Target, the disintegrin domain of human ADAMTS10: QDFVYPTVAPGQAYDADEQCRFQHGVKSRQCKYGEVCSELWCLSKSNRCITNSIPAAEGTLCQTHTIDKGWCYKRVCVPFGSRPEGV

Starting binder, a nanobody: QVQLQESGGGLVQPGGSLRLSCAASGFTFGDYGMSWVRQAPGEGREWVSYINWKGDKKYYADSVKGRFTIARDNVKNTLYLLMDSLKSDDTAVYYCARDKNPKSRNRIPLGFDVWGQGTQVTVSS

Structure prediction before any mutation:
Amino acid sequence: QDFVYPTVAPGQAYDADEQCRFQHGVKSRQCKYGEVCSELWCLSKSNRCITNSIPAAEGTLCQTHTIDKGWCYKRVCVPFGSRPEGV
Amino acid sequence: QVQLQESGGGLVQPGGSLRLSCAASGFTFGDYGMSWVRQAPGEGREWVSYINWKGDKKYYADSVKGRFTIARDNVKNTLYLLMDSLKSDDTAVYYCARDKNPKSRNRIPLGFDVWGQGTQVTVSS
């Protein structure tokens, strides 16, 4: 009976490439693989790697040299098994 | 005080060369990877180049490959950007930036926690 509104972190609903496309158009994507959680870096319409100094959304999949699979939590890539807020 | 101070900017004709320097103080420079990032008027910040803390891995944006060279001197605590074959669309304020993770092994770290004030490069015919 209780309504359960699924709490899905925005970065689990759309990945870093989609976040870039929202900001910069359909041909954009995330620049260079790497640590995305501090600032999201996107290809501009002129194919330059730029940022507006905004992090990838909470829950965005990420990878570092020491973390094979993780998600963004408060601007930091944390490994799977860590809980982002909102769950 | 953790500080980065860029210098060496100026006005140059297309096809010309400049060397930018970034003096670091207040931290162990040799523990950190470093980037150059530029910003043209009315645009977002554009990543240009990265060098890891050891200095043995260097990375460049496609727009500058073959024209720019990043280097570091860990004795003098100085980062460099050697710019050749400059074009008008290289006109920007150039910043040096410190990778937030010391002794990072990240492949492409674009997280920076210390920035300089910038130096203006103008390429004009």
């Amino acid at each position: 009976q209780d309504f359960v509104y699924p709490t899905v972190a925005p970065g689990q609903a759309y990945d870093a490439d989609e976040q870039c496309r929202f900001q910069h158009g359909v041909k954009s994507r995330q620049c260079k693989y790497g640590e995305v959680c501090s600032e999201l870096w996107c290809l501009s319409k002129s194919n330059r790697c730029i940022t507006n100094s905004i992090p990838a959304a909470e829950g965005t999949l990420c990878q570092t040299h020491t973390i094979d699979k993780g998600w963004c939590y408060k601007r930091v890539c944390v490994p799977f098994g860590s809980r982002p807020e909102g769950v | 005080q953790v500080q980065l101070q860029e210098s060496g900017g100026g006005l140059v004709q297309p096809g010309g060369s400049l060397r930018l320097s970034c003096a670091a103080s207040g931290f162990t420079f040799g523990d950190y990877g470093m980037s150059w990032v530029r910003q043209a008027p009315g645009e977002g910040r554009e990543w240009v180049s990265y060098i890891n803390w050891k200095g043995d891995k260097k990375y460049y944006a496609d727009s500058v490959k073959g024209r720019f060279t990043i280097a570091r001197d860990n004795v003098k605590n100085t980062l460099y950007l050697l710019m050749d074959s400059l074009k008008s669309d290289d006109t920007a304020v150039y910043y040096c930036a410190r990778d937030k993770n010391p002794k990072s092994r990240n492949r492409i770290p674009l997280g920076f926690d210390v920035w300089g004030q910038g130096t203006q490069v103008t390429v004009s015919s």

The site combines target strands carrying W41 and R48 through T51 with loops that include Y33 through E35, S38 and Q63 through H65. In the binder's framework, R45 and W47 form backbone hydrogen bonds with target T51 and C49, while E46 and D89 form salt bridges with target R48. Binder V37 and W47 pack against target W41, as do L110 and F112 from the CDR3 loop.

Numbering is sequential along each chain, not by an antibody scheme. All structures and outcomes here are computed predictions, with no binding measured.

## Trial 1

Do R105->L and N106->Y together reduce binding to the target?

Prediction: Yes, they reduce it. In the starting CDR3, R105 has no stable partner and N106 only grazes target T64 and H65. The variant cannot be placed reliably, so contacts do not explain the loss. The starting sequence remains the working design.

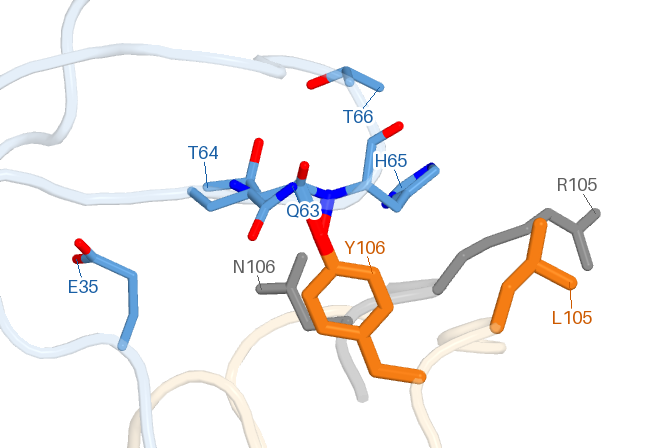
Binder R105->L and N106->Y near target E35, T64 and H65, with old side chains gray, new ones orange and target residues blue. Only one of the repeated predictions is pictured each time, with dashes for its possible hydrogen bonds; the discussion ignores those that don't recur across predictions.

## Trial 2

What is the binding consequence of K100->R with R105->N?

Prediction: None. Binder K100 hydrogen-bonds to target S38 beforehand, and R105 has no lasting contact. The variant fares about the same, though its position is uncertain, and neither substitution is kept.

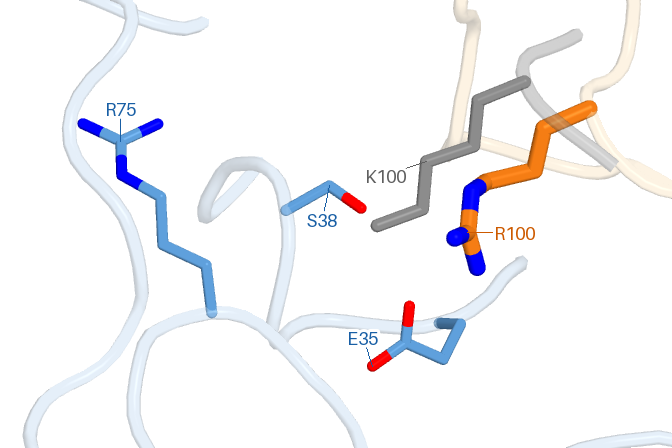
Binder K100->R with target E35, S38 and R75.

## Trial 3

Does R105->L alone compromise binding?

Prediction: No, binding is essentially intact. Binder R105 has no stable contact to lose, though the leucine variant's placement is unreliable. This suggests that the loss in trial 1 comes from N106->Y or the combination. The working design stands.

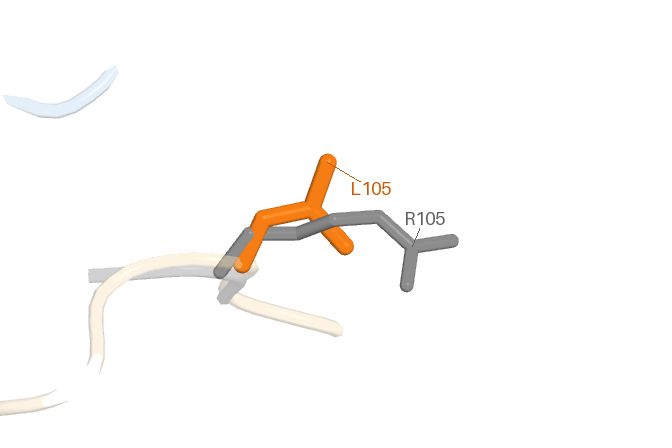
Binder R105->L, with the old binder overlaid on the new pose and no target residue close enough to draw.

## Trial 4

Does K100->R alone reduce binding?

Prediction: No, binding holds. Arginine retains lysine's positive charge, which may explain the tolerance, but the model leaves unclear whether the bond to target S38 survives. The binder keeps K100.

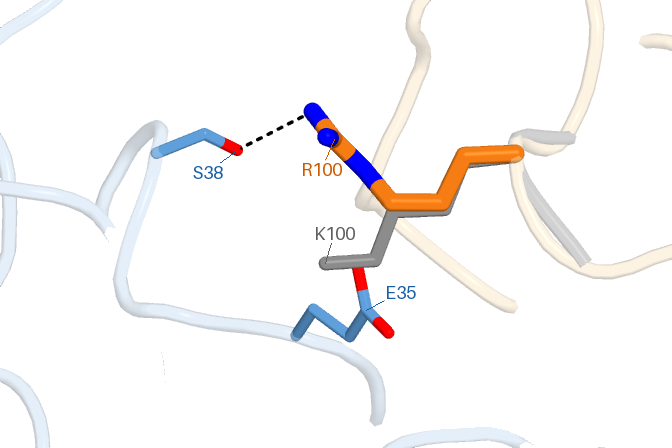
Binder K100->R near target E35 and S38, with the old binder overlaid on the new pose.

## Trial 5

In brief, what is the binding consequence of N101->Y with P109->S?

Prediction: Large improvement. Neither original CDR3 residue engages the target consistently. Now Y101 lies against target T64 and H65, and S109 against target E35. Binder L110 also gains a backbone hydrogen bond with target Y33 and packing against target G34.

Tyrosine offers a broad surface, and removing proline may let the loop settle closer, but this trial cannot separate their effects. Both enter the working design.

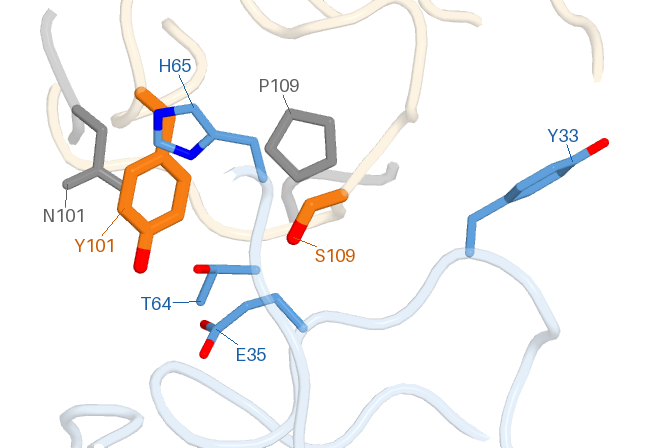
Binder N101->Y and P109->S with target Y33, E35, T64 and H65.

## Trial 6

Does Y101->N with R105->F compromise binding?

Prediction: Yes, binding is compromised. Binder N101 still meets target H65 but loses T64, and F105 only brushes H65. Hydrogen bonds from binder K100 to target S38 and binder L110 to target Y33 disappear. Losing the tyrosine ring is a plausible cause, though not an isolated one. Both substitutions are dropped.

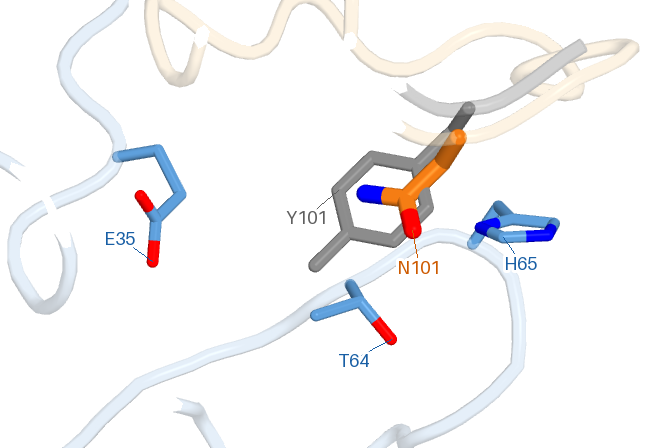
Binder Y101->N with target E35, T64 and H65.

## Trial 7

Do R107->Y and G111->A reduce binding?

Prediction: No, they increase it. Binder R107 hydrogen-bonds to the backbone of target T64; Y107 bonds to that of Q63 instead and rests against T64 and H65. Binder A111, like the glycine, only skims target E35 and S38.

Nearby, binder Y101 trades packing on target T64 for packing and a hydrogen bond with E35. Binder I108 gains a backbone bond with target G34, while K100 loses its bond to target S38. The added aromatic packing may drive the gain, but alanine could contribute. Both are kept.

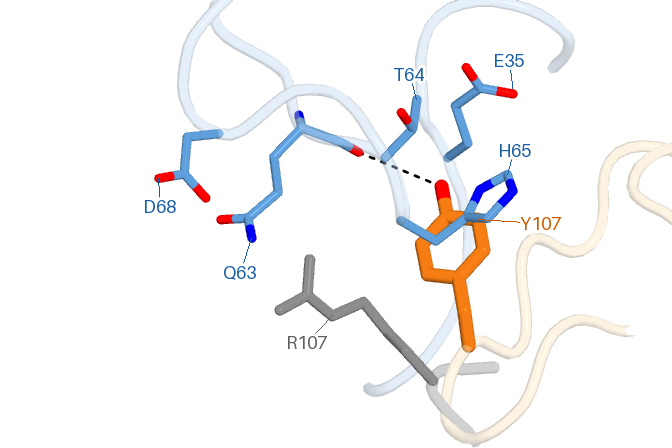
Binder R107->Y with target E35, Q63, T64 and H65.

## Trial 8

In brief, what is the binding consequence of S109->R with A111->E?

Prediction: Steep decline. In the working design, S109 shares a backbone hydrogen bond with target E35, and A111 sits at the edge of E35 and S38. No dependable pose emerges for the variant, so crowding, or repulsion between binder E111 and target E35, remains conjecture. Neither substitution is kept.

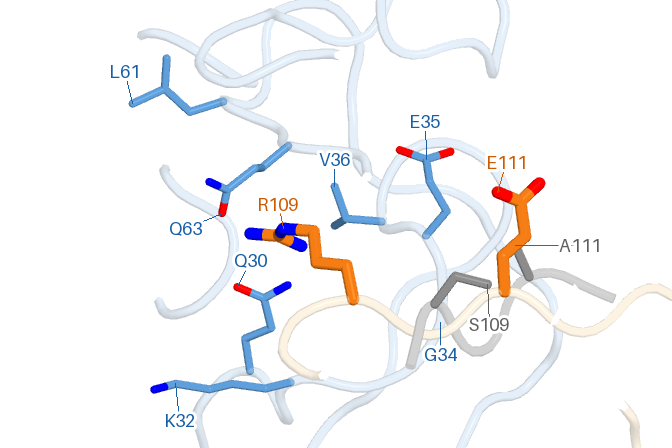
Binder S109->R and A111->E with target K32, G34, E35 and Q63.

## Trial 9

Does Y107->G with S109->P compromise binding?

Prediction: Yes, it is compromised. Binder position 107 lets go of target Q63, T64 and H65, and position 109 of target E35. Binder Y101 also loses its hydrogen bond to E35. Glycine has no ring to pack and proline restricts the backbone, so either could be responsible. The working design stands.

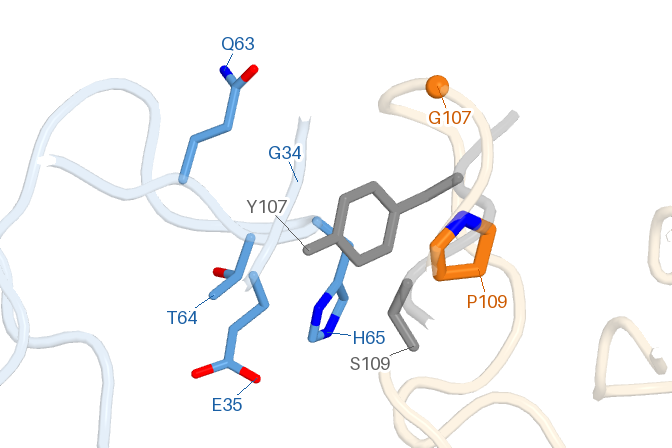
Binder Y107->G and S109->P with target G34, E35 and Q63 through H65.

## Trial 10

Does A111->T reduce binding?

Prediction: Yes, it reduces it sharply. Threonine forms a hydrogen bond with target E35, which alanine hardly reaches. However, binder Y101 loses both its bond and its packing with E35, and Y107 comes off target H65. The branched side chain appears to disrupt a better arrangement, so a new hydrogen bond need not be a net gain. A111 stays.

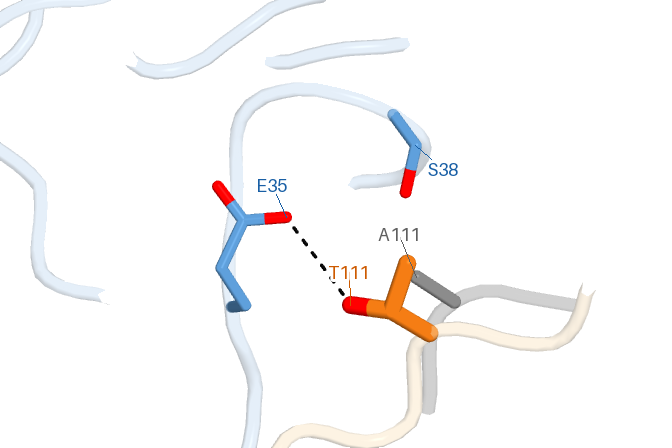
Binder A111->T with target E35 and S38.

## Trial 11

In brief, what is the binding consequence of R105->P?

Prediction: Slight improvement. Neither residue makes a lasting target contact, so the contacts offer no explanation. Since leucine here is neutral in the starting design, proline may help by stiffening CDR3 more than by removing a charge. P105 joins the working design.

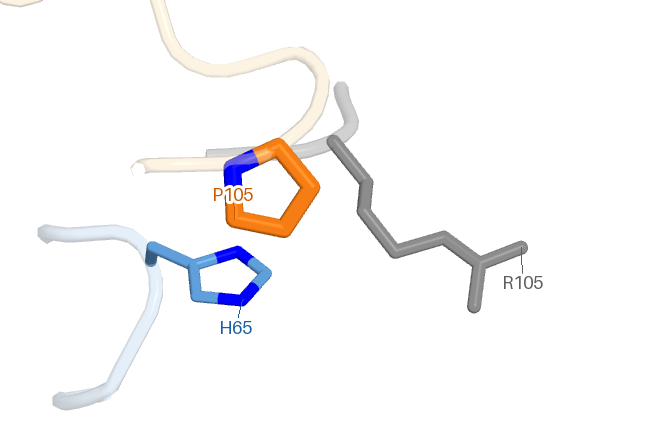
Binder R105->P with target H65.

## Trial 12

Do Y101->H and S109->H compromise binding?

Prediction: Yes, binding is compromised. Binder H101 retains tyrosine's hydrogen bond and packing with target E35, but H109 exchanges the backbone bond to E35 for packing on target H65. Despite further gains around H65, binder Y107 leaves target T64 and I108 loses its backbone bond with target G34. Backbone pairing may matter more than the added contacts. Neither substitution is kept.

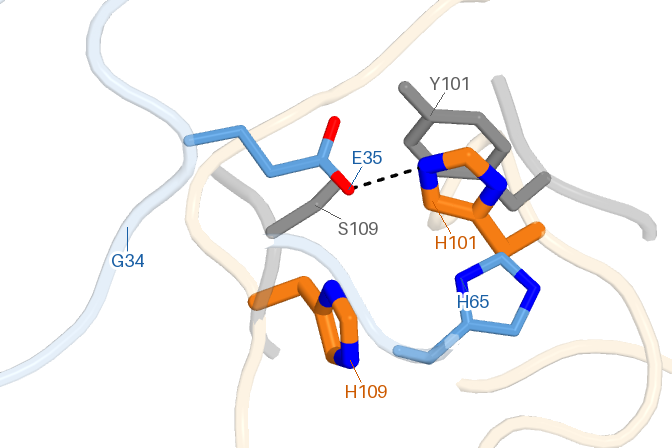
Binder Y101->H and S109->H with target G34, E35 and H65.

## Trial 13

Does N106->R with S109->P reduce binding?

Prediction: Yes, it reduces it. Binder position 106 has no regular partner before or after. P109 preserves the backbone bond to target E35, yet binder Y101 loses its hold on E35 and W47 separates from target Y33. The loop may be shifting, through either substitution. Both are dropped.

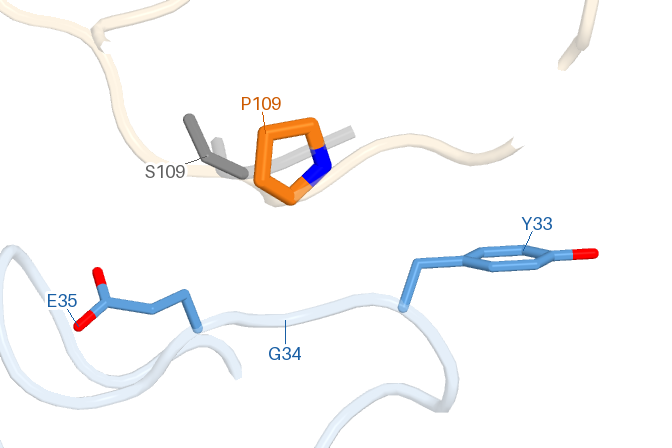
Binder S109->P with target Y33, G34 and E35.

## Trial 14

What is the binding consequence of S109->P alone?

Prediction: Decline. The backbone bond to target E35 again survives, but binder Y101 loses its contacts with E35 and I108 its backbone bond with target G34. New polar contacts from binder R45 to target E39 and S53 do not make up the difference. Proline is thus unfavorable by itself, probably because its rigid ring misaligns neighboring residues. S109 stays.

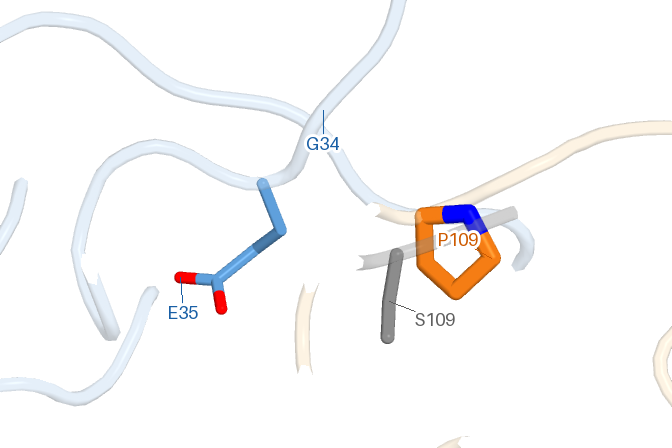
Binder S109->P with target G34 and E35.

## Trial 15

Does G33->D, in the binder's CDR1, compromise binding?

Prediction: It doesn't; it strengthens it. Neither glycine nor aspartate contacts the target consistently. Elsewhere, binder P105 now packs against target H65, and Y107 gains a hydrogen bond to target E35. The benefit seems indirect, perhaps through the positioning of CDR3. D33 enters the working design.

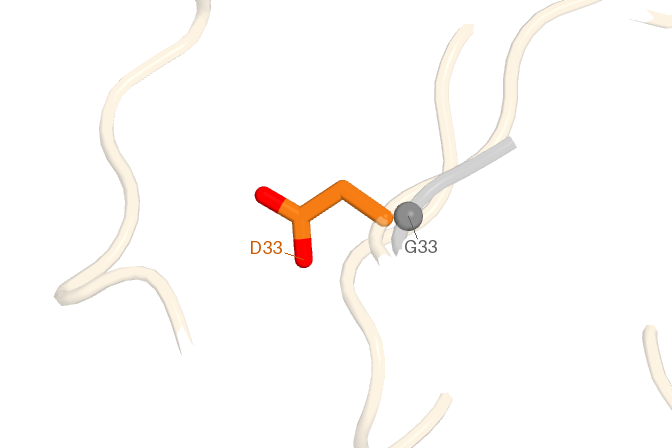
Binder G33->D, with no target residue near enough to draw.

## Trial 16

Do Y101->N and Y107->R reduce binding?

Prediction: Yes, they reduce it. Binder N101 loses the tyrosine's contacts with target E35 and H65. R107 still meets target H65 but lacks the hydrogen bonds to E35 and Q63 and the packing on T64. Binder K100 also loses a salt bridge to target E35. The result supports the tyrosines as a pair, and both stay.

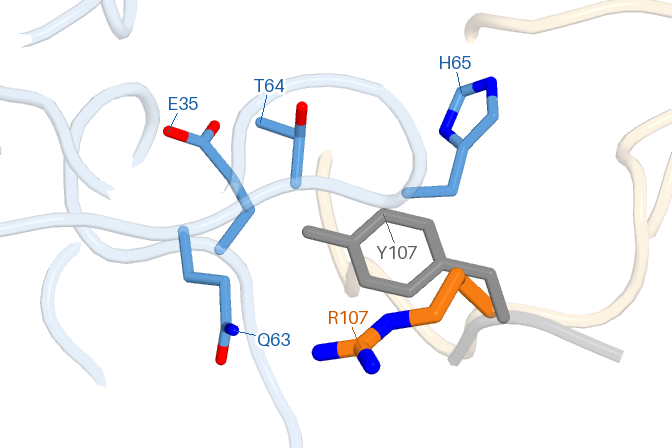
Binder Y107->R with target E35, Q63, T64 and H65.

## What this target wants

The best design carries G33->D, N101->Y, R105->P, R107->Y, P109->S and G111->A. It is predicted to bind far better than the start, with a confidently modelled interface.

Final binder: QVQLQESGGGLVQPGGSLRLSCAASGFTFGDYDMSWVRQAPGEGREWVSYINWKGDKKYYADSVKGRFTIARDNVKNTLYLLMDSLKSDDTAVYYCARDKYPKSPNYISLAFDVWGQGTQVTVSS

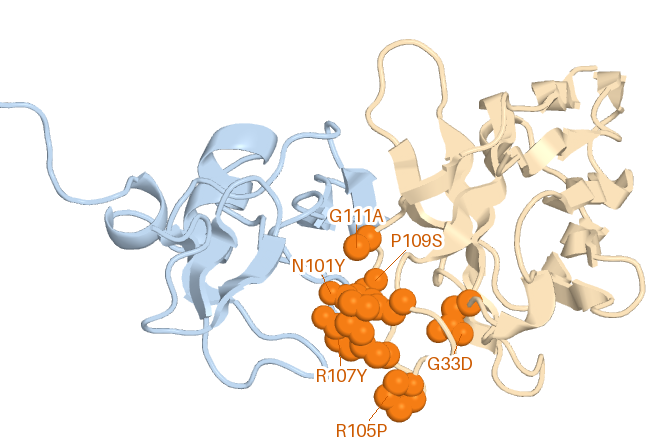
The final complex, with the target pale blue, the binder pale orange and side chains that differ from the start as orange spheres.

The predictions favor a binder that covers target W41 with hydrophobic side chains (V37, W47, L110 and F112), meets target R48 with acidic ones (E46 and D89), and pairs its backbone with target C49 and T51. These features persist from the start, though no substitution tests them.

In CDR3, they favor tyrosines at 101 and 107, which combine packing against target H65 with hydrogen bonds to target E35, alongside a positive residue at binder 100. Serine at 109 suits the backbone pairing of binder 108 and 109 with target G34 and E35, and binder 111 appears best kept small. Aspartate at binder 33 helps, apparently indirectly, and proline at 105 adds a little.

They disfavor proline at 109, threonine at 111 and removing both tyrosines. Bulky residues at 109 and glutamate at 111 are also suspect, though tried only in combinations. Extra contacts are not expected to pay when they pull binder Y101 away from target E35.